# Fitting a Minibinder to QueC

The starting design is a 92-residue minibinder that lays its β-sheet against the target, the queuosine biosynthesis protein QueC from Micromonospora. All structures and binding effects here are computed predictions, not measurements.

Target sequence: MPRVAVPENGQLALNPALTPARVAACSTRSVHPHTLSLLNELIRSVGGEVSLVNPYLHLTKGEVCQHALTAGLPPAVLTGATVSCGHPPRDRSEFHCGHCYPCLVRRSGLLAAIGADDTPYAKDVWSLPDDLDAAADRRALHRWLSRRFGVRDLFTDMPLPDGLDLCPLLQVVERGRAELATLFARHGQPVPSSR

Starting design: GFEKSLALAQRYFGLEGAREARYEEENMIIVVFLAKDDKGRTRLYILFYNKDLLQAWLQVFVIDNDDGDSVVSATLYYVDDDDDDIYLLSSN

Folding the sequences together gives this model.
């Protein structure tokens, strides 16, 4: 059966809940393994002969960016021609908001792969007061990074397909958390190490 | 709501007669359509509706069946039932 790639880094594909009360707050989990399994079943039921796969499920955002650079994509194109923001623009510029979870993952990935992030963001998320709604994802993510992440967290609020190897899923989330922790430390908000 | 978002997507892309399948769970609805374009390529439409956010997105793949079913394009749209319009978010 032919495969159609729906690429997304493992951190955003799995999109673990950042707080107990919040599920998929900033994204639809459209490429989560459970969602892809459902989509492939629906495709077959309408006579479709293709399967959707995420080739980057086991890669962090930084690793996906590095793969693009290794394949010859110029860093300026990676920064200037891609959009990661979770707030869809209406009749406006395609600027990144800079404060949503996908923007924070973008920031961590570009930092890891290029050492810098020249994306023009609408807000400087690091200067926002903690009590603003625009700082909510930053706060939730910092708190989430301060907690341990274990195998049970992979399926707290969304199941996983049978036969899926959980080890590389845990590992990609842990490496993505390390990229994000480096980002926060770079901006004066280090995350305590947890073992 | 969902029905308005679905009707908008169907009208915008001419999908009223296309093969469709639906899946619904507590917080989301997924609708898949399969169609052909005028060059005989497969067009796969996937409508996502988030019941918590009351928002819809539409992913469209164009697949060339003649050579290994390669993806010719992948396009993501936002379906705005308030404005009765659909907006391009990204294209590969």
């Amino acid at each position: 059966m032919p495969r159609v790639a729906v690429p997304e880094n493992g951190q955003l594909a799995l999109n673990p809940a950042l707080t107990p009360a919040r599920v998929a707050a900033c994204s639809t989990r459209s490429v989560h393994p459970h969602t892809l399994s459902l989509l492939n079943e629906l495709i077959r039921s309408v006579g479709g002969e293709v399967s959707l796969v995420n080739p980057y499920l086991h890669l962090t955002k930084g690793e996906v960016c590095q793969h693009a650079l290794t394949a010859g994509l110029p860093p300026a194109v990676l920064t200037g021609a891609t959009v990661s923001c979770g707030h869809p623009p209406r009749d406006r510029s395609e600027f990144h908001c800079g404060h949503c979870y996908p923007c924070l993952v973008r920031r961590s990935g570009l930092l890891a792969a290029i050492g810098a992030d020249d994306t023009p963001y609408a807000k400087d998320v690091w200067s926002l007061p903690d009590d603003l709604d625009a700082a909510a994802d930053r706060r939730a993510l910092h708190r989430w990074l301060s907690r341990r992440f274990g195998v049970r967290d992979l399926f707290t609020d969304m199941p996983l397909p049978d036969g899926l190897d959980l080890c590389p899923l845990l590992q990609v989330v842990e490496r993505g958390r390390a990229e994000l922790a480096t980002l926060f430390a770079r901006h004066g908000q280090p995350v305590p190490s947890s073992r | 709501g969902f029905e308005k978002s679905l009707a908008l997507a169907q009208r915008y892309f001419g999908l009223e007669g296309a093969r469709e399948a639906r899946y619904e769970e507590e917080n989301m609805i997924i609708v898949v359509f399969l169609a052909k374009d005028d060059k005989g390529r497969t067009r796969l439409y996937i409508l996502f509706y988030n019941k918590d956010l009351l928002q819809a997105w539409l992913q469209v793949f164009v697949i060339d069946n003649d050579d290994g079913d390669s993806v010719v394009s992948a396009t993501l749209y936002y379906v705005d039932d308030d404005d009765d319009d659909i907006y391009l978010l990204s294209s590969n």

Residues are the binder's unless marked as the target's. Ala21, Tyr23, Ile30, Val32, Leu34, Leu44, Ile46 and Phe48 cover a hydrophobic helix face made of target Leu38, Leu39, Leu42, Ile43 and Val46. Phe61, Ile63 and Val71 meet target Val4, while Asp80 and Asp83 form salt bridges with target Arg90. Each trial mutates the best design so far, called the parent.

## The helix face and flanking arginines

Trial 1. Would one expect tyrosine 23 to leucine, leucine 44 to isoleucine and isoleucine 63 to lysine to lower predicted binding?

Result: Yes, weaker binding is predicted. Positions 23 and 63 keep their partners, but Ile44 only grazes target Ile43, which Val32 also loses. Branching nearer the backbone may fit this spot poorly.

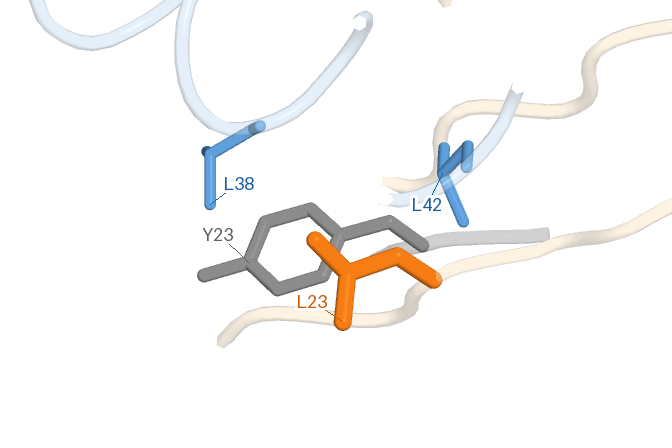
Tyrosine 23 (gray) to leucine (orange), with target Leu38 and Leu42 (blue). Each close-up shows one of several predicted models, with close polar atoms joined by dashes; the description keeps to bonds found in a majority of the models.

Trial 2. Do glutamate 26 to proline, asparagine 50 to aspartate and aspartate 83 to lysine loosen the binder's modelled hold?

Result: No, the predicted hold becomes firmer, and this variant becomes the parent. Position 50, previously unengaged, forms a salt bridge with target Arg29, while Pro26 makes no lasting contact. The new charge pair may outweigh trading Asp83's bridge for a like charge beside target Arg90.

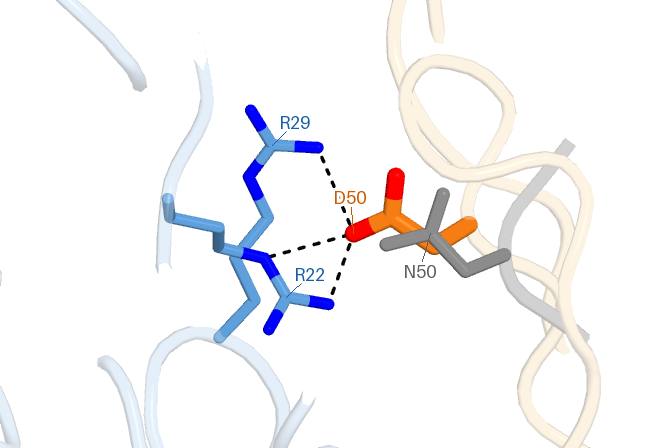
Asparagine 50 to aspartate, with target Arg22 and Arg29.

Trial 3. Suppose we mutate alanine 21 to proline, arginine 22 to asparagine and isoleucine 46 to leucine. Is that an upgrade?

Result: No, a large predicted downgrade, with no reliable placement of the binder. In the parent, Ala21 meets target Leu42 and Ile46 meets target Leu39. Proline lacks a backbone NH and may disrupt the first strand.

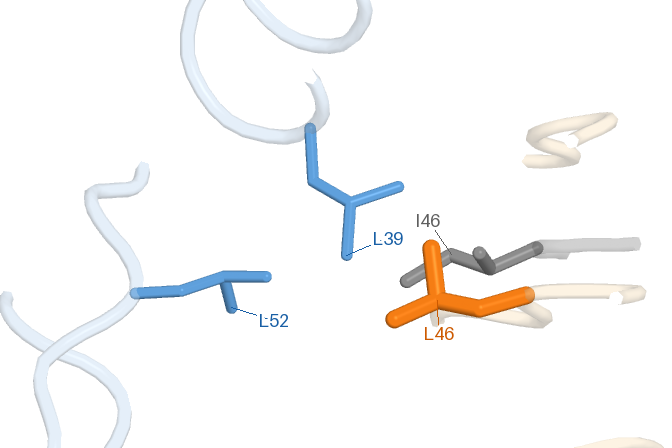
Isoleucine 46 to leucine, with target Leu39 and Leu52.

Trial 4. Does the variant with leucine 34 to tryptophan, phenylalanine 48 to arginine and aspartate 69 to alanine retain less computed affinity?

Result: Yes, far less is predicted, and its placement is uncertain. Tryptophan may crowd target Val46 and Gly47, where Leu34 rests, and Arg48 would bring positive charge beside target Arg29.

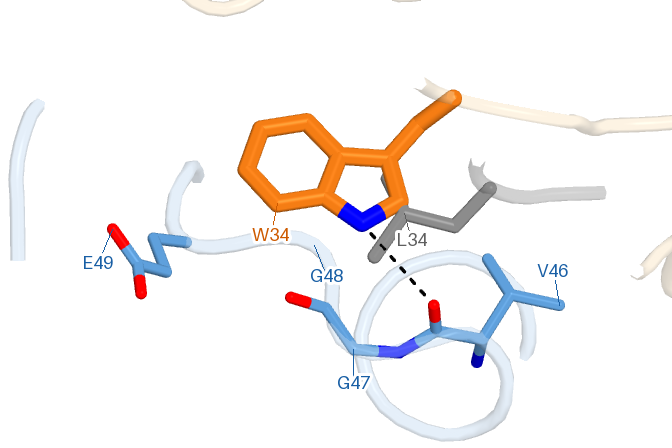
Leucine 34 to tryptophan, with target Val46 through Glu49.

Trial 5. Do glutamate 25 to isoleucine, isoleucine 30 to threonine and leucine 44 to histidine enhance modelled binding?

Result: No, predicted binding drops sharply, and no dependable complex emerges. Isoleucine cannot keep Glu25's hydrogen bond to target His34. Polar replacements probably also suit the hydrophobic helix face less well than Ile30 and Leu44.

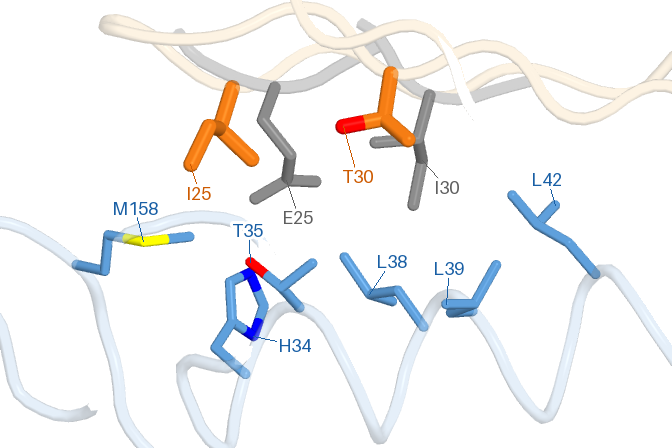
Isoleucine 30 to threonine and glutamate 25 to isoleucine, with target His34, Leu38, Leu39 and Leu42.

## Around target Arg29 and the adjoining helix

Trial 6. Is the variant with aspartate 50 to glutamate and tryptophan 57 to tyrosine expected to bind less well than the parent?

Result: Yes, weaker binding is predicted. Glu50 trades the salt bridge for hydrogen bonds to target Thr28 and the target Arg29 backbone, and position 57 leaves target Cys26. The acid's length may matter as well as its charge.

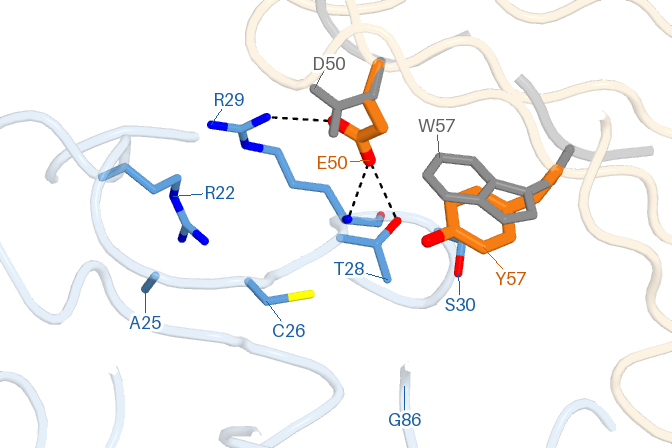
Aspartate 50 to glutamate and tryptophan 57 to tyrosine, with target Cys26, Thr28, Arg29 and Gly86.

Trial 7. Do glutamate 25 to aspartate, aspartate 52 to asparagine and glutamine 55 to alanine reduce the predicted hold?

Result: Yes, the modelled hold is reduced. The shorter Asp25 loses target His34 and Leu38, and neutral Asn52 loses a salt bridge with target Arg29. Either could matter; position 55 stays unengaged.

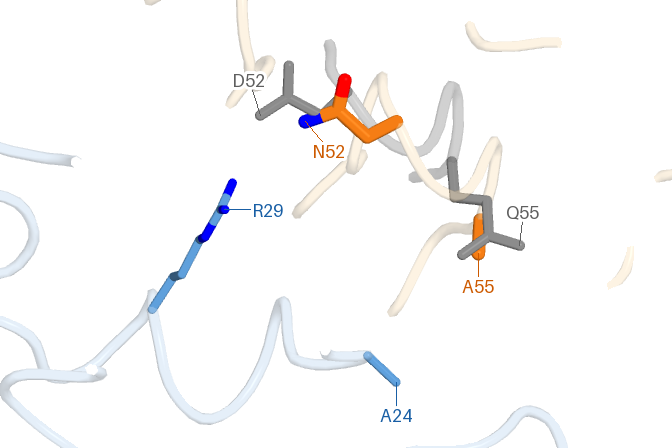
Aspartate 52 to asparagine and glutamine 55 to alanine, with target Ala24 and Arg29.

Trial 8. Suppose we mutate asparagine 27 to methionine, aspartate 50 to tyrosine and lysine 83 to proline. Is that an upgrade?

Result: No, a large computed downgrade. Position 27 loses hydrogen bonds to target Arg29 and Asp157, while Tyr50 rests on target Cys26 and Ser27 without a salt bridge. Removing the like charge near target Arg90 apparently cannot compensate.

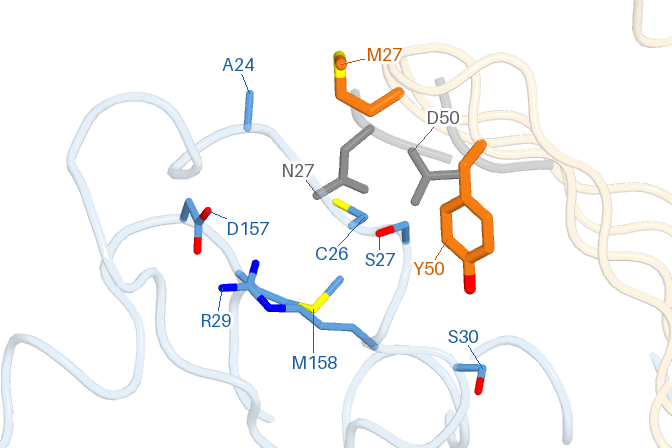
Aspartate 50 to tyrosine and asparagine 27 to methionine, with target Cys26, Ser27, Arg29 and Asp157.

Trial 9. Does the variant with glycine 14 to asparagine and tyrosine 23 to lysine retain less computed affinity?

Result: No, it is predicted to hold more, and it becomes the parent. Lys23 still lies against target Leu38 and Leu42 but lacks tyrosine's hydrogen bond to target Glu41. Position 14 makes no lasting contact either way. These contacts do not explain the gain.

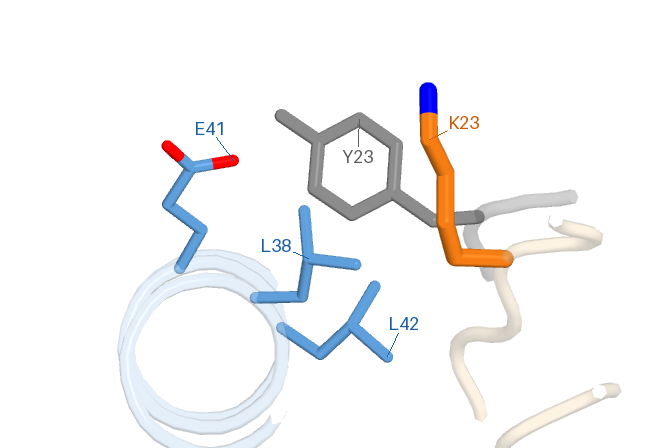
Tyrosine 23 to lysine, with target Leu38, Glu41 and Leu42.

Trial 10. Would one expect aspartate 52 to lysine and tryptophan 57 to tyrosine to lower modelled binding?

Result: Yes, weaker binding is predicted. Reversing the charge at 52 removes its bridge to target Arg29, a plausible cause, although position 57 also moves from target Ser27 to Cys26.

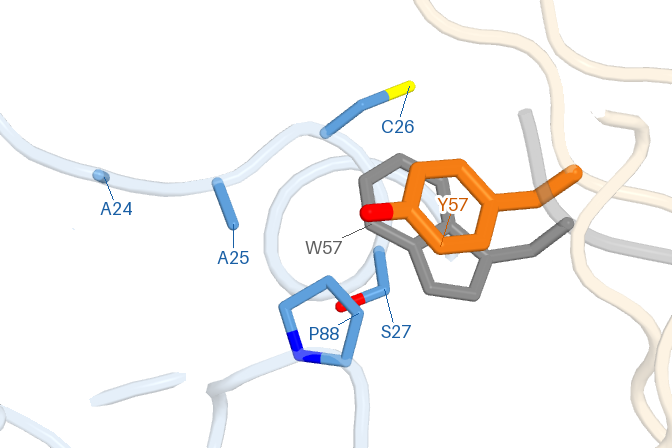
Tryptophan 57 to tyrosine, with target Cys26 and Ser27.

Trial 11. Do glutamate 25 to tryptophan, tryptophan 57 to leucine and isoleucine 63 to tyrosine loosen the modelled hold?

Result: Yes, the predicted hold is greatly reduced, with no trustworthy arrangement. Glu25's hydrogen-bonding carboxylate is gone, and bulky rings may fit poorly beside target His34 or where Ile63 meets target Val4 and Val50.

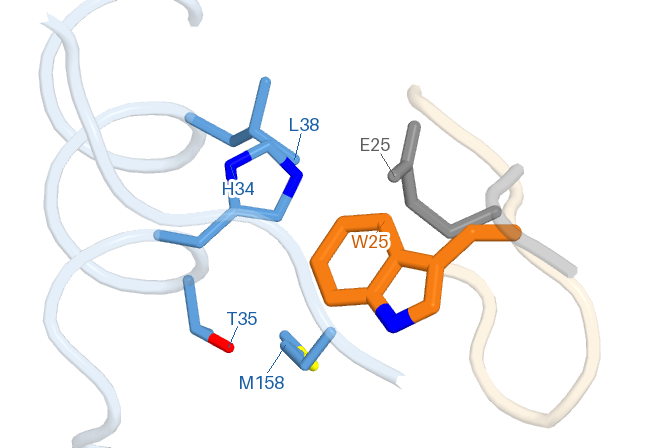
Glutamate 25 to tryptophan, with target His34 and Leu38.

## The binder's sheet and its rim

Trial 12. Suppose we mutate alanine 21 to valine, aspartate 50 to asparagine and tyrosine 78 to alanine. Is that an upgrade?

Result: No, a large predicted downgrade, and the binder shifts. Val21 adds contact with target Ser45, but Asn50 loses target Arg29 and Ala78 loses target Pro88. Asparagine resembles aspartate in shape, suggesting that charge matters at 50.

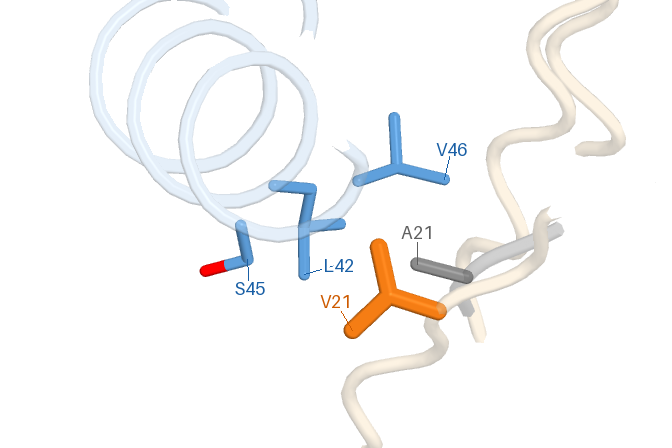
Alanine 21 to valine, with target Leu42, Ser45 and Val46.

Trial 13. Does the variant with valine 32 to phenylalanine, glutamine 55 to methionine and tryptophan 57 to glutamine retain less computed affinity?

Result: Yes, far less is predicted. Phe32 additionally reaches target Val46, and position 57 exchanges target Ser27 for a hydrogen bond to target Thr28. However, Leu44 loses target Ile43 and Asp80 loses its salt bridge, perhaps because the new ring disturbs the fit.

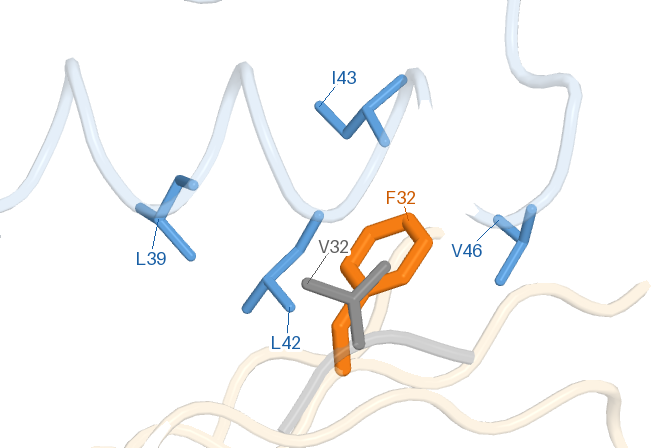
Valine 32 to phenylalanine, with target Leu42, Ile43 and Val46.

Trial 14. Do glutamate 20 to asparagine, phenylalanine 48 to tryptophan and aspartate 80 to phenylalanine enhance predicted binding?

Result: No, they greatly reduce modelled binding. Position 48 exchanges target Arg29 for Leu39, and Phe80 touches target Arg90 without pairing its charge. Both may contribute; position 20 stays marginal.

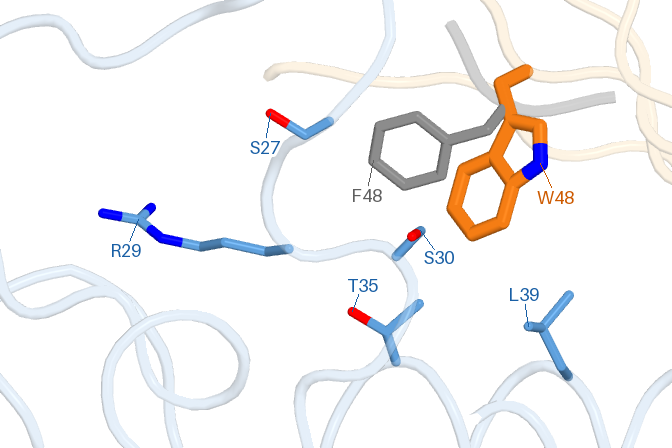
Phenylalanine 48 to tryptophan, with target Arg29, Ser30, Thr35 and Leu39.

Trial 15. Is the variant with arginine 22 to methionine and lysine 83 to aspartate expected to bind less well than the parent?

Result: Yes, much weaker binding is predicted, and the binder cannot be placed reliably. The contacts offer no explanation: Arg22 only brushes target Leu42, and aspartate should suit target Arg90.

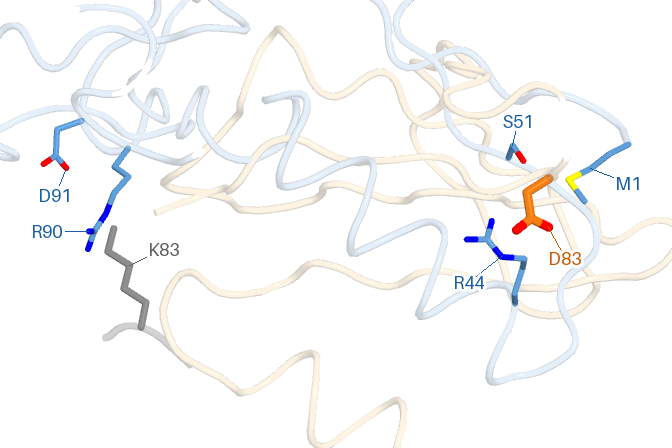
Lysine 83 to aspartate, overlaid on the parent's pose, with target Arg90 and Asp91.

Trial 16. Do alanine 21 to arginine and leucine 53 to aspartate reduce the modelled hold?

Result: Yes, the predicted hold falls sharply. Position 21 leaves target Leu42 for Ser45 and Val46, position 53 now only skims target Ser27, and Asp50's salt bridge disappears. Arginine may be too large for alanine's place.

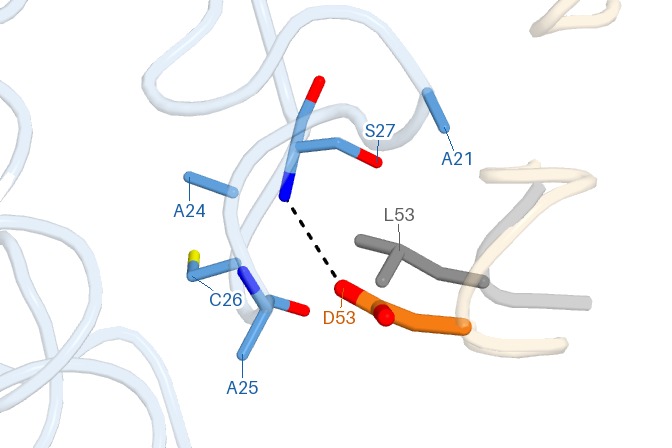
Leucine 53 to aspartate, with target Ala25, Cys26 and Ser27.

## The whole interface

The best design comes from trial 9 and is predicted to bind far better than the start, with a confidently modelled interface. It carries Pro26, Asp50 and Lys83 from trial 2, plus Asn14 and Lys23.

Final design: GFEKSLALAQRYFNLEGAREARKEEPNMIIVVFLAKDDKGRTRLYILFYDKDLLQAWLQVFVIDNDDGDSVVSATLYYVDDDKDDIYLLSSN

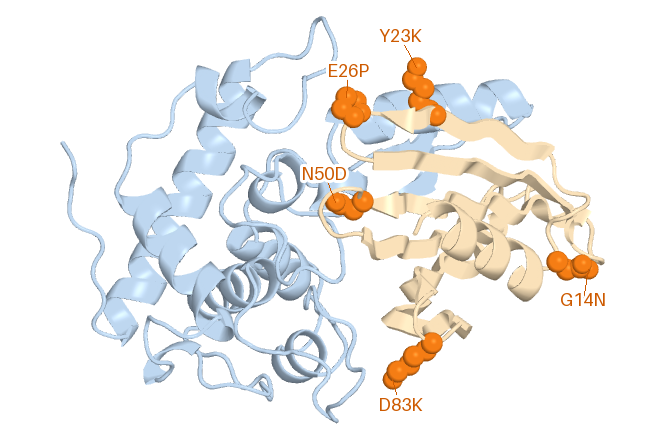
The final complex, with the target pale blue, the binder pale orange and mutated side chains as orange spheres.

Because mutations always come in groups here, individual preferences are inferences. The predictions favor small Ala21, aliphatic Ile30, Val32, Leu34, Leu44 and Ile46, and Lys23's long chain against the target helix, with hydrophobic Phe61, Ile63 and Val71 over target Val4. Aromatic Phe48, Trp57 and Tyr78 extend the packing.

Around this core they favor acids: Asp50 and Asp52 for target Arg29, Glu25 for target His34, and Asp80 for target Arg90. Position 83 is an unexplained exception, where the better designs carry lysine. The predictions disfavor bulkier or polar core residues, proline within the first strand, and changes to the length or charge of those acids.